# An antibody Fv against a bacillibactin transport regulator

The surface this Fv covers is largely helical, bordered by loops, and mixes aromatic and aliphatic side chains with polar and basic ones. It belongs to the bacillibactin transport regulator of Sphingobacterium spiritivorum, possibly represented here by a single domain.

Target: MVRAITGQSASNFIYQHLLAEAKSNLVQSDDTIAQIAARLRFSDQSYFGRFFRKHAGMTPAQFRQQHTQAI

Starting Fv: VH: QVQLVQSGAEVKKPGASVKVSCKASGYNFAIYLINWVRQAPGQGLEWMGWIFPAIGKINYAQKVQGRVTMTADTSTSTAYMDLRSLRSDDTAVYYCARLPLGDSGSPKPDDAVWGQGTTVTVSS VL: DIVMTQTPLSLSVTPGQPASISCKSSQSTQDSGGEDPFYWYLQKPGQPPQLLIYEASNRASGVPDRFSGSGSGTDFTLKISRVEAEDVGIYYCMQDINELFTFGQGTKVEIK

Predicted structure:
């Protein structure tokens, strides 16, 4: 019996959903990083920052800057 | 405080259906999984499935696929598990649980919360 | 189907002595991030299960340091360095593979 081990854990599924919501808020609003962290129910901005950097590969501020500089 | 409160015990006949509710409080209900786990008398834990309320994504255990419907109402922070075509071997305690998220670079290990359990008895 | 096999199924321990529980999975638990979404629970008599270990080796809040988890891939171990009377109950491993959860069959721990 061959088993494919290519899926994600349920934890990673949730983290990718939260990451997508964070990215949307960063691009589609002028909310501060702290306000976005609070809206997504992170306990504090530092936790949100570490979460975002781990899953996006850059800080929330860097992500916003890259995706809004076209203005 | 984080809390899951389930509906009361049920006695059913074979062939009937049961719907167990699980009301959440103390956290953002929409962005955490609600798992359903059952335990037959003297037996181990059996995972039945989960729902992610924010988008209504559901995964069912293969053994209950086709007989179970899981739903969630974010406006009332309540999850439901509907099990149909009941058999005597569905007699069990049914738990809802918010299971912990894995480590994502920060410590949130304490978020596991279990409901008190709902006893469902299926007898002729 | 994914199968989680616990050994032993029952364990009778003299207070103060160590205990060890093994859990083997029919499939590797490691996800794309290299983490093991693998957990240990204790169900005390008459209670819902409570989390002991998450991601194979991390103790949940309030769990004494006499509990330790180890392992990766398909083989995982829970150790209790000194069993106490309050540790009586049924221990379950659980893993999350492809967003599907599976429990082991349980190991009953009791004091002799």
């Amino acid at each position: 019996m061959v088993r494919a081990i290519t899926g994600q854990s349920a934890s990673n599924f949730i983290y990718q959903h939260l990451l997508a919501e964070a990215k949307s808020n960063l691009v589609q609003s002028d909310d501060t990083i702290a306000q976005i962290a609070a809206r997504l129910r992170f306990s504090d901005q530092s936790y949100f920052g570490r979460f975002f950097r781990k899953h996006a590969g850059m800080t929330p501020a860097q992500f916003r800057q890259q995706h809004t500089q076209a203005i | 405080q984080v809390q899951l409160v389930q509906s009361g015990a049920e006695v059913k006949k074979p062939g009937a259906s049961v719907k167990v509710s699980c009301k959440a409080s103390g956290y953002n209900f929409a962005i955490y999984l609600i798992n359903w786990v059952r335990q037959a008398p003297g037996q181990g834990l059996e995972w039945m499935g989960w729902i992610f309320p924010a988008i209504g994504k559901i995964n069912y255990a293969q053994k209950v696929q086709g007989r179970v419907t899981m739903t969630a109402d974010t406006s009332t922070s309540t999850a439901y598990m509907d099990l149909r075509s009941l058999r005597s071997d569905d007699t069990a305690v049914y738990y809802c649980a918010r299971l912990p998220l894995g480590d994502s670079g920060s410590p949130k290990p304490d978020d596991a919360v279990w409901g008190q359990g709902t006893t469902v008895t299926v007898s002729s | 189907d994914i199968v989680m096999t616990q050994t032993p199924l029952s364990l009778s321990v003299t207070p103060g002595q160590p205990a060890s529980i093994s859990c083997k999975s029919s499939q590797s638990t490691q996800d794309s991030g290299g983490e093991d979404p693998f957990y240990w629970y204790l169900q005390k008599p008459g209670q819902p299960p409570q989390l002991l270990i998450y991601e194979a080796s991390n103790r949940a809040s309030g769990v004494p340091d006499r509990f330790s988890g180890s392992g990766s891939g398909t083989d995982f171990t829970l150790k209790i360095s000194r069993v106490e009377a309050e540790d009586v109950g049924i221990y379950y491993c659980m893993q999350d593979i492809n967003e599907l959860f599976t429990f082991g069959q349980g190991t009953k721990v009791e004091i002799k």

Every structure and outcome below is predicted by a model, and no binding has been measured. Binder residues carry HC or LC, for heavy or light chain, and are numbered sequentially along each chain; unprefixed residues belong to the target. Each variant is compared with the template, the best design so far.

## 1. HC K57→V, HC S104→V, LC D31→H

In the starting design, HC K57 rests against F13, HC S104 grazes F51, K54 and H55, and LC D31 hydrogen-bonds to S9. The swaps are predicted to impair binding. The variant cannot be placed reliably on the target, so the cause stays unknown.

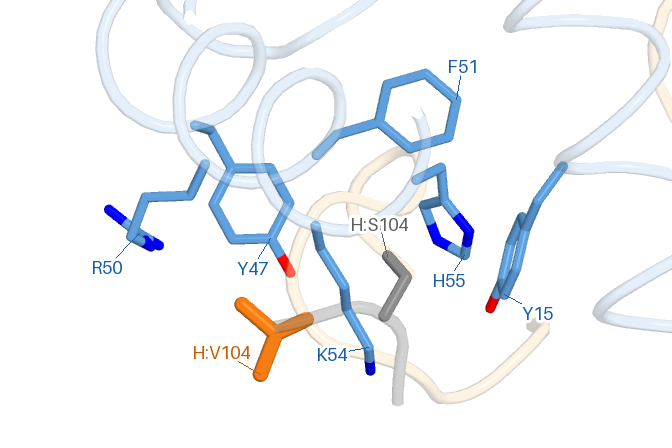
HC S104→V near target Y15, Y47, F51, K54 and H55, with the old side chain gray, the new one orange and the target's residues blue. Dashes in these pictures mark polar contacts in a single prediction; a bond that most other predictions lack is treated as absent in the text.

## 2. HC K108→I, LC E99→W

HC K108 lies against Y47, while LC E99 touches A10 and F13 and shares a backbone hydrogen bond with Q8. The result is a predicted loss. Again no dependable complex emerges; tryptophan may be too bulky here, but neither swap is tested alone.

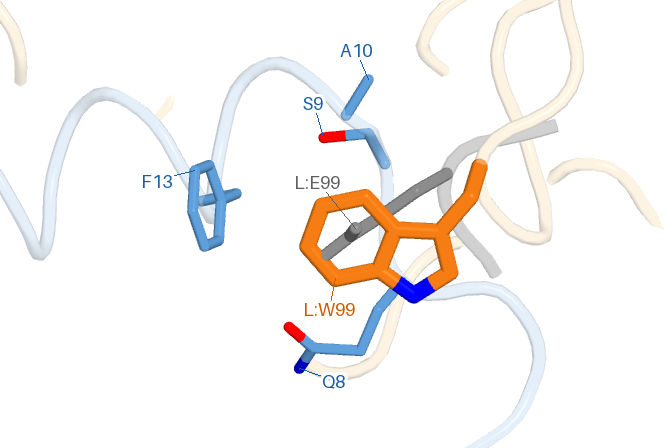
LC E99→W with target Q8, S9, A10 and F13.

## 3. HC G105→P, LC G34→D, LC E99→Q

Neither glycine has a lasting contact, and LC E99 sits against Q8, A10 and F13. This variant brings a large predicted gain and becomes the template.

The Fv settles differently. HC P105 meets L18 and F42 and forms a backbone hydrogen bond with S43, while LC Q99 bonds to both the backbone and side chain of Q8. LC D34 only brushes Y15. Proline may stiffen CDR-H3 while filling a nonpolar patch, and glutamine adds a hydrogen-bond donor, though the credit cannot be divided.

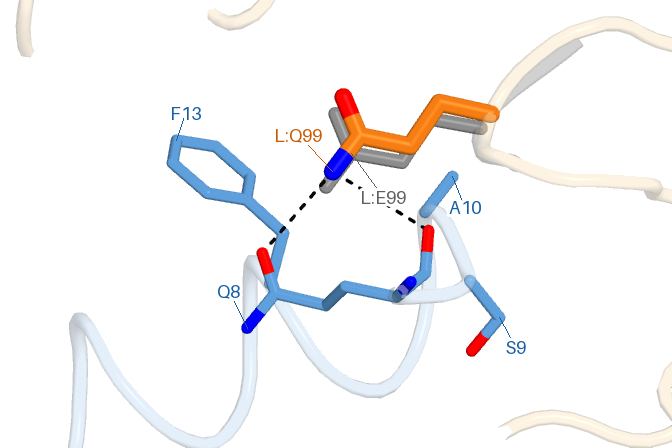
LC E99→Q with target Q8, S9, A10 and F13.

## 4. HC A54→Q, HC D103→S

HC A54 skims H17. HC D103 contacts Y15 and F51, forms a salt bridge with K54 and hydrogen-bonds to H55. Together the swaps are predicted to impair binding severely.

HC Q54 gains a hydrogen bond to H17, but HC S103 keeps only the Y15 contacts, and HC P105 leaves L18 and S43. Removing the carboxylate beside K54 and H55 probably loosens the loop.

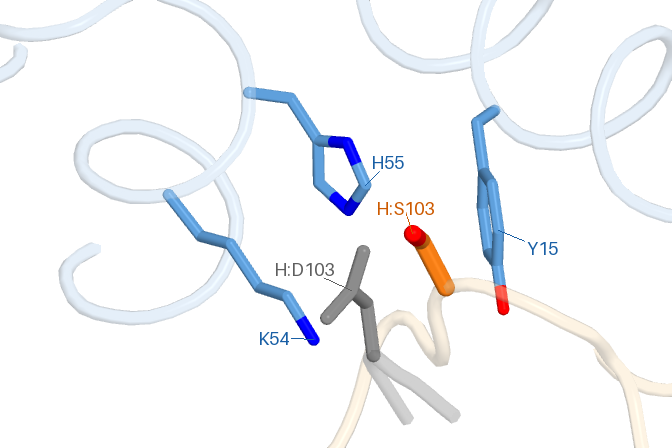
HC D103→S with target Y15, K54 and H55, the old binder overlaid on the new pose.

## 5. HC P105→N, LC P37→H

HC P105 engages L18, F42 and S43, and LC P37 leans on S9. A large predicted loss follows.

The Fv moves, leaving HC N105 only faintly in touch with R50, F51 and K54. LC H37 adds a hydrogen bond to S9, which apparently cannot offset the lost nonpolar contact and the rigidity of two prolines.

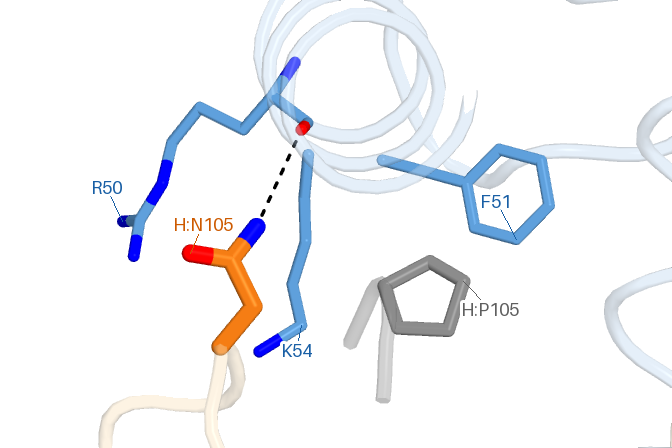
HC P105→N with target R50, F51 and K54, the old binder overlaid on the new pose.

## 6. HC N28→S, LC S32→R, LC Y39→A

HC N28 touches R41, LC S32 has no regular partner, and LC Y39 hydrogen-bonds to S11. The variant is predicted to impair binding greatly.

HC S28 bonds to S43 and LC R32 reaches Q8, but LC A39 contacts nothing. The Fv repositions and gives up contacts with F13, I14 and Y15, suggesting that additions at the rim do not replace central ones.

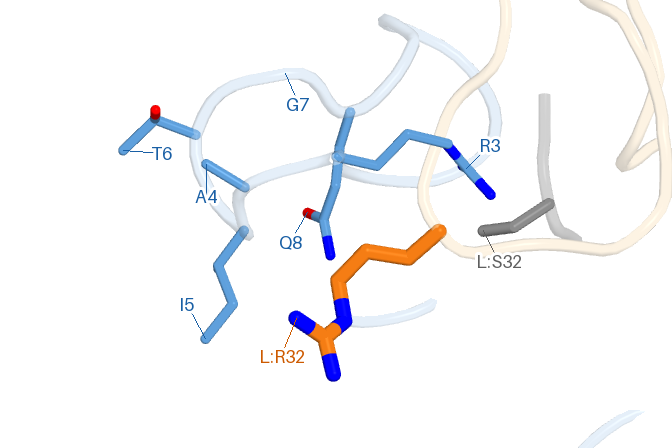
LC S32→R beside the target stretch from R3 to Q8.

## 7. HC P100→L, LC I97→T

Both original contacts are faint: HC P100 with S11 and LC I97 with I5. The predicted loss is large.

LC T97 falls out of contact. HC L100 reaches A10 and S11, but its neighbor HC L101 loses S11, I14 and Y15. The proline may matter mainly for shaping the loop that presents this leucine.

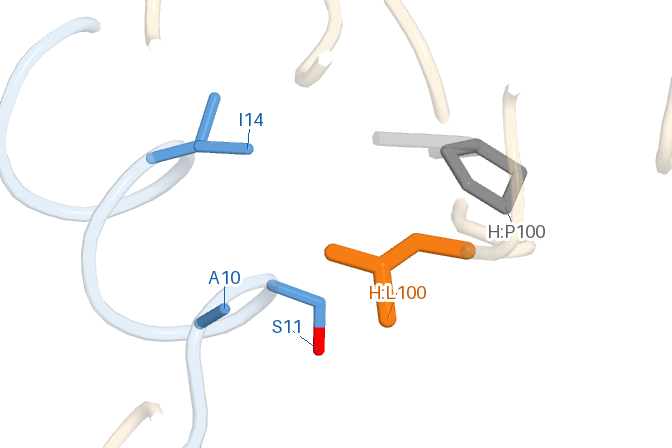
HC P100→L with target A10, S11 and I14.

## 8. HC K57→N, HC L101→N, LC G33→A

HC K57 rests on F13, HC L101 nestles among S11, I14 and Y15, and LC G33 grazes N12. These swaps give a large predicted loss.

In a rearranged complex, HC N101 hydrogen-bonds to S11 and Y15 but leaves I14, which HC N57 now touches. LC A33 has no partner. Polar bonds seem a poor substitute for leucine on this hydrophobic patch.

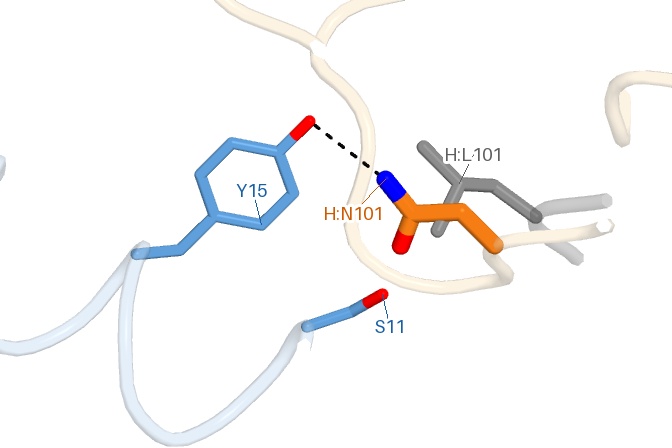
HC L101→N with target S11 and Y15, the old binder overlaid on the new pose.

## 9. HC S106→R, LC Y39→W, LC D96→E

HC S106 brushes R41, LC Y39 bonds to S11, and LC D96 touches S9 and bonds to the A10 backbone. The combination is predicted to impair binding sharply.

LC E96 preserves the aspartate's contacts and HC R106 meets F42, but LC W39 loses S11. The Fv shifts, parting HC L101 and HC G102 from Y15. Three larger side chains may be more than the original fit tolerates.

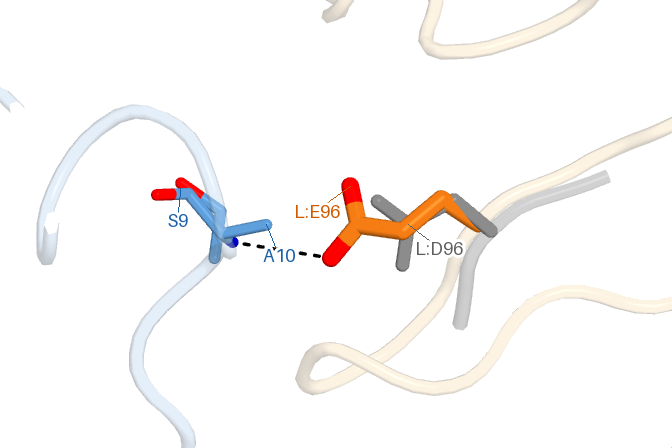
LC D96→E with target S9 and A10, the old binder overlaid on the new pose.

## 10. HC W50→V, LC I97→M, LC N98→L

HC W50 covers A10; LC I97 lightly touches I5, and LC N98 skims G7 and Q8. The outcome is a large predicted loss. No trustworthy arrangement is found, so a cavity left by the tryptophan is only a conjecture.

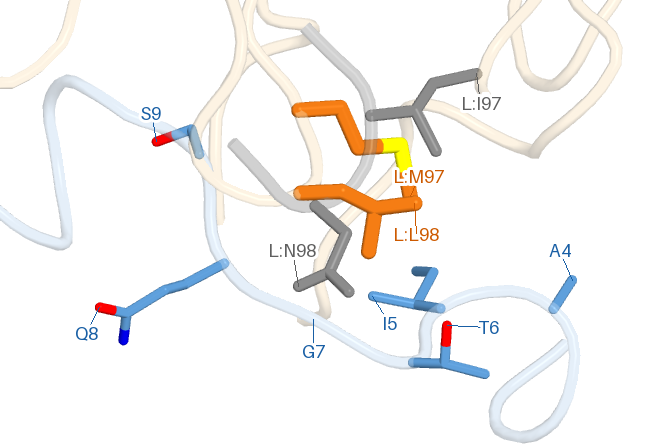
LC N98→L and LC I97→M beside the target stretch from A4 to S9.

## 11. HC I55→L, HC L99→Y, HC D103→A

HC I55 touches F13, HC L99 grazes A10, S11 and I14, and HC D103 links Y15, F51, K54 and H55. This set is predicted to impair binding.

HC L55 adds H17 and HC Y99 makes fuller contact, but HC A103 retains just a trace of Y15. As in variant 4, losing the aspartate's network is the likely cost.

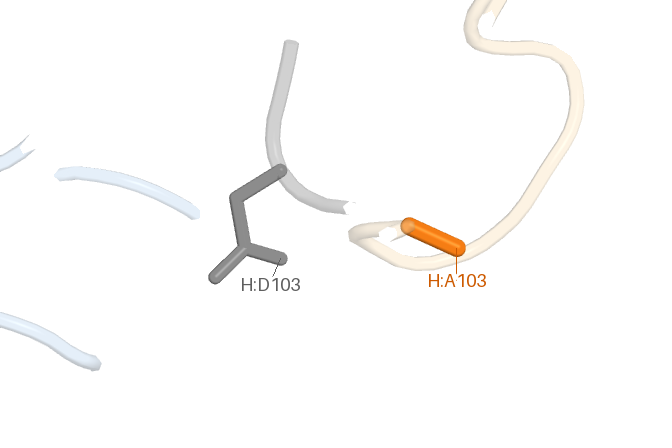
HC D103→A, with the old binder overlaid on the new pose and no target residue near enough to draw.

## 12. HC L99→Y, HC S104→W, LC I97→F

HC L99 and LC I97 make their faint contacts, and HC S104 has a backbone-mediated hydrogen bond with Y47. Predicted binding is essentially unchanged, and the template stays.

HC W104 spreads across Y15, F42, Y47, R50, F51 and H55, and HC Y99 bonds to S11, while LC F97 finds no partner. However, HC D103 no longer lies against Y15 and F51, so the new contacts may simply displace old ones.

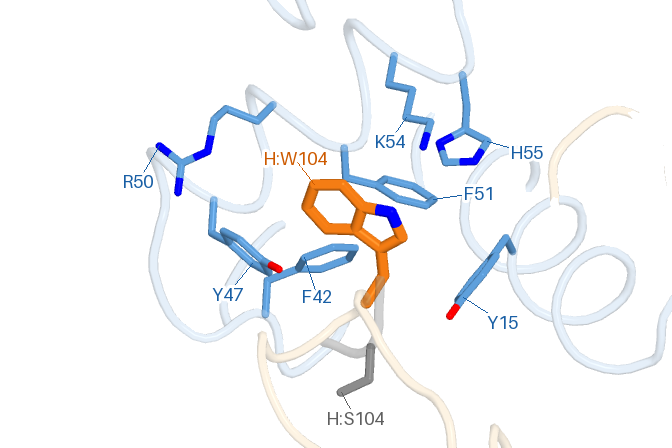
HC S104→W with target Y15, F42, Y47, R50, F51, K54 and H55.

## 13. HC D103→M, HC P107→Q, LC D96→Y

HC D103 holds its network around K54, HC P107 touches S43, and LC D96 engages S9 and A10. The variant shows a large predicted loss.

The Fv reorients. HC M103 touches only Y15, HC Q107 meets Y47, and LC Y96 keeps the A10 bond, while HC L101 leaves S11 and I14. Methionine cannot pair with K54, which plausibly contributes.

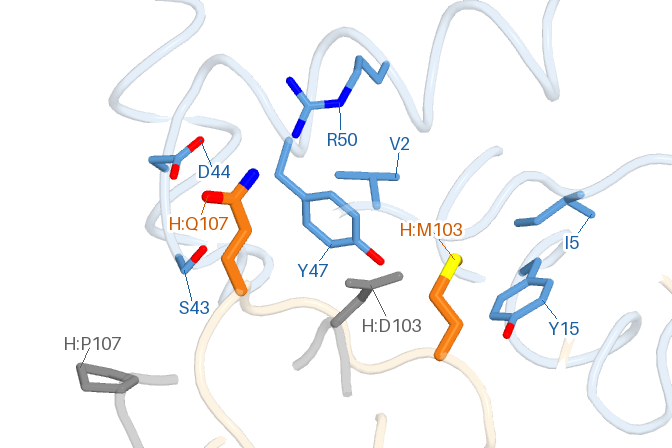
HC D103→M and HC P107→Q with target residues including Y15, S43 and Y47, the old binder overlaid on the new pose.

## 14. HC N28→Y, HC S104→G

HC N28 lies against R41, and HC S104 has its backbone bond with Y47. The pair is predicted to improve binding and is carried forward as the template.

Both contacts persist, while HC P107 now meets Y47 and LC E55 hydrogen-bonds to Y15. Glycine may let CDR-H3 settle more closely, and tyrosine offers arginine a broad face, but their contributions are not separated.

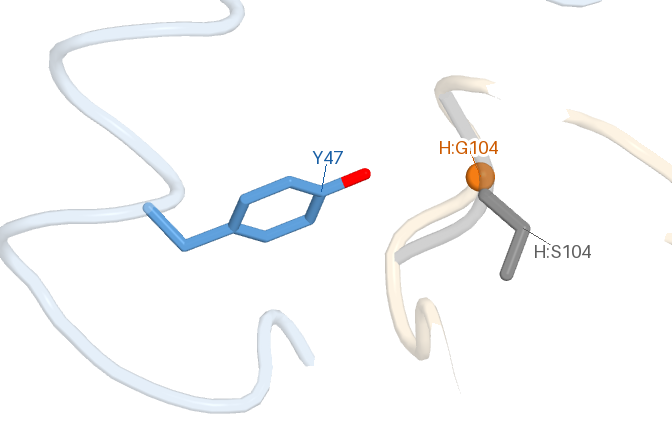
HC S104→G with target Y47.

## 15. HC L101→K, LC D96→E

HC L101 sits among S11, I14 and Y15, and LC D96 engages S9 and A10. A large loss is predicted.

LC E96 again keeps its contacts, whereas HC K101 retains only I14. A charged tip probably suits this nonpolar site poorly, although the glutamate, also present in variant 9, may share the blame.

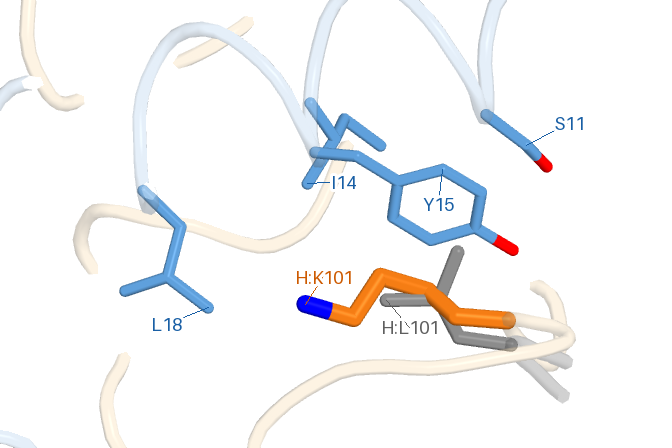
HC L101→K with target S11, I14, Y15 and L18.

## 16. HC Y28→D, LC T29→Y

HC Y28 rests on R41, and LC T29 on G7 and Q8. The prediction is about level, so the template is retained.

HC D28 forms a salt bridge with R41, and LC Y29 touches I5 and bonds to the backbone of G7, Q8 and S9. Such peripheral bonds may do little more than replace bonds to water.

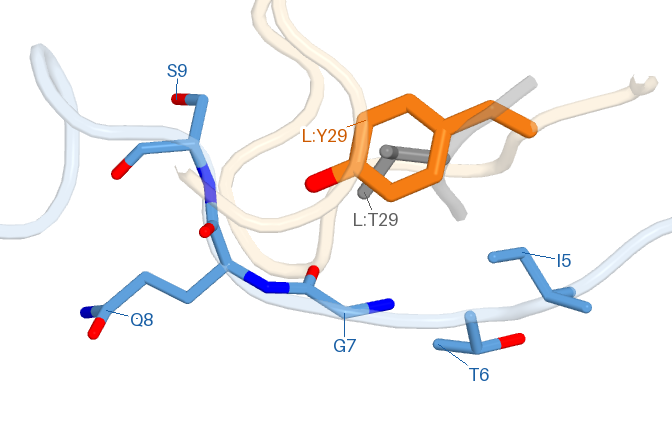
LC T29→Y beside the target stretch from I5 to S9.

## 17. HC P107→V, LC G33→D

HC P107 leans on Y47, and LC G33 grazes N12. The swaps are predicted to impair binding substantially.

HC V107 loses Y47, and LC D33 still only grazes N12. So small a change in contacts hardly explains the result; replacing proline and glycine may disturb the loops' shapes.

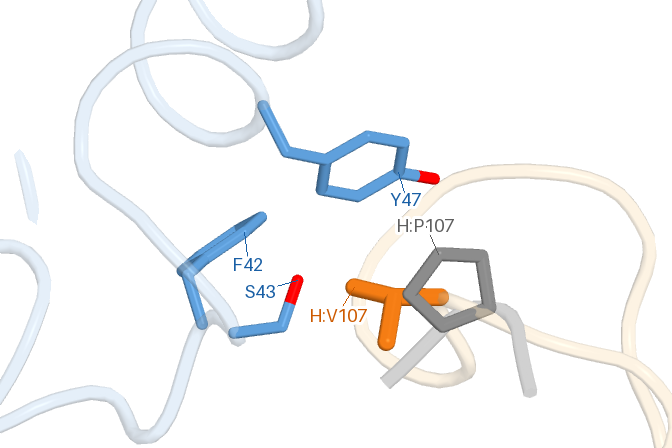
HC P107→V with target F42, S43 and Y47.

## 18. HC Y28→F, LC S28→T

HC Y28 touches R41, and LC S28 pairs its backbone with R3 and I5. There is no appreciable predicted change, and the template stands.

HC F28 keeps R41, so the hydroxyl seems dispensable. LC T28 adds contact with A4 and preserves the pairing, as expected for bonds made by the main chain.

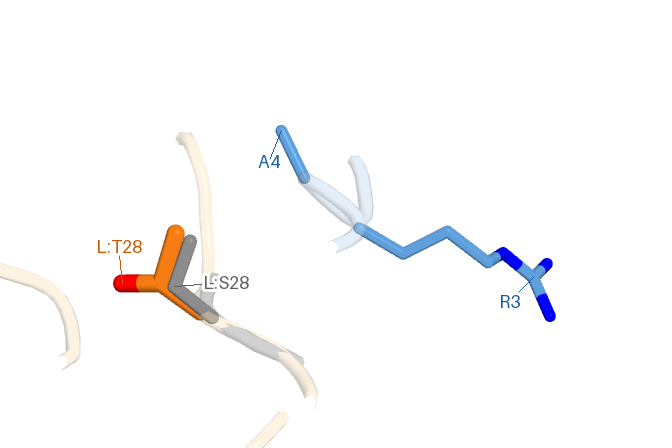
LC S28→T with target R3 and A4.

## The resulting design

Variant 14 is the best overall, combining HC N28→Y, HC S104→G, HC G105→P, LC G34→D and LC E99→Q. It represents a large predicted gain over the start, with an interface modelled at moderate confidence.

Final Fv: VH: QVQLVQSGAEVKKPGASVKVSCKASGYYFAIYLINWVRQAPGQGLEWMGWIFPAIGKINYAQKVQGRVTMTADTSTSTAYMDLRSLRSDDTAVYYCARLPLGDGPSPKPDDAVWGQGTTVTVSS VL: DIVMTQTPLSLSVTPGQPASISCKSSQSTQDSGDEDPFYWYLQKPGQPPQLLIYEASNRASGVPDRFSGSGSGTDFTLKISRVEAEDVGIYYCMQDINQLFTFGQGTKVEIK

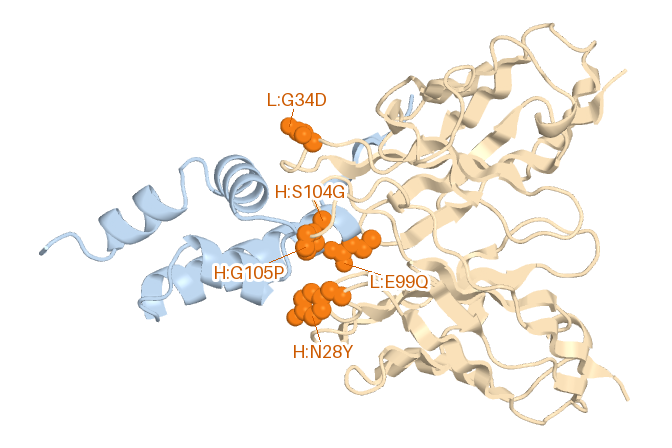
The whole final complex, with the target pale blue, the binder pale orange and side chains that differ from the start as orange spheres.

## What the target asks of a binder

Because swaps always come in groups, these preferences are inferences. The predictions favor CDR-H3 as the main anchor: nonpolar HC L101 against I14 and Y15, acidic HC D103 beside K54 and H55, and HC P105 against L18 and F42. HC G104, HC P100 and HC P107 appear to support that arrangement, with HC W50 and HC F52 covering the helix from A10 to H17.

On the light chain, they favor backbone pairing along R3 to G7 and hydrogen-bonding side chains around Q8 to S11, namely LC D31, LC Y39, LC D96 and LC Q99. The rim is more tolerant, with tyrosine, phenylalanine or aspartate all accommodated beside R41.

They disfavor polar replacements for HC L101, neutral ones for HC D103, and removal of the CDR-H3 prolines. Extra contacts bring no predicted benefit when they come at the expense of these anchors.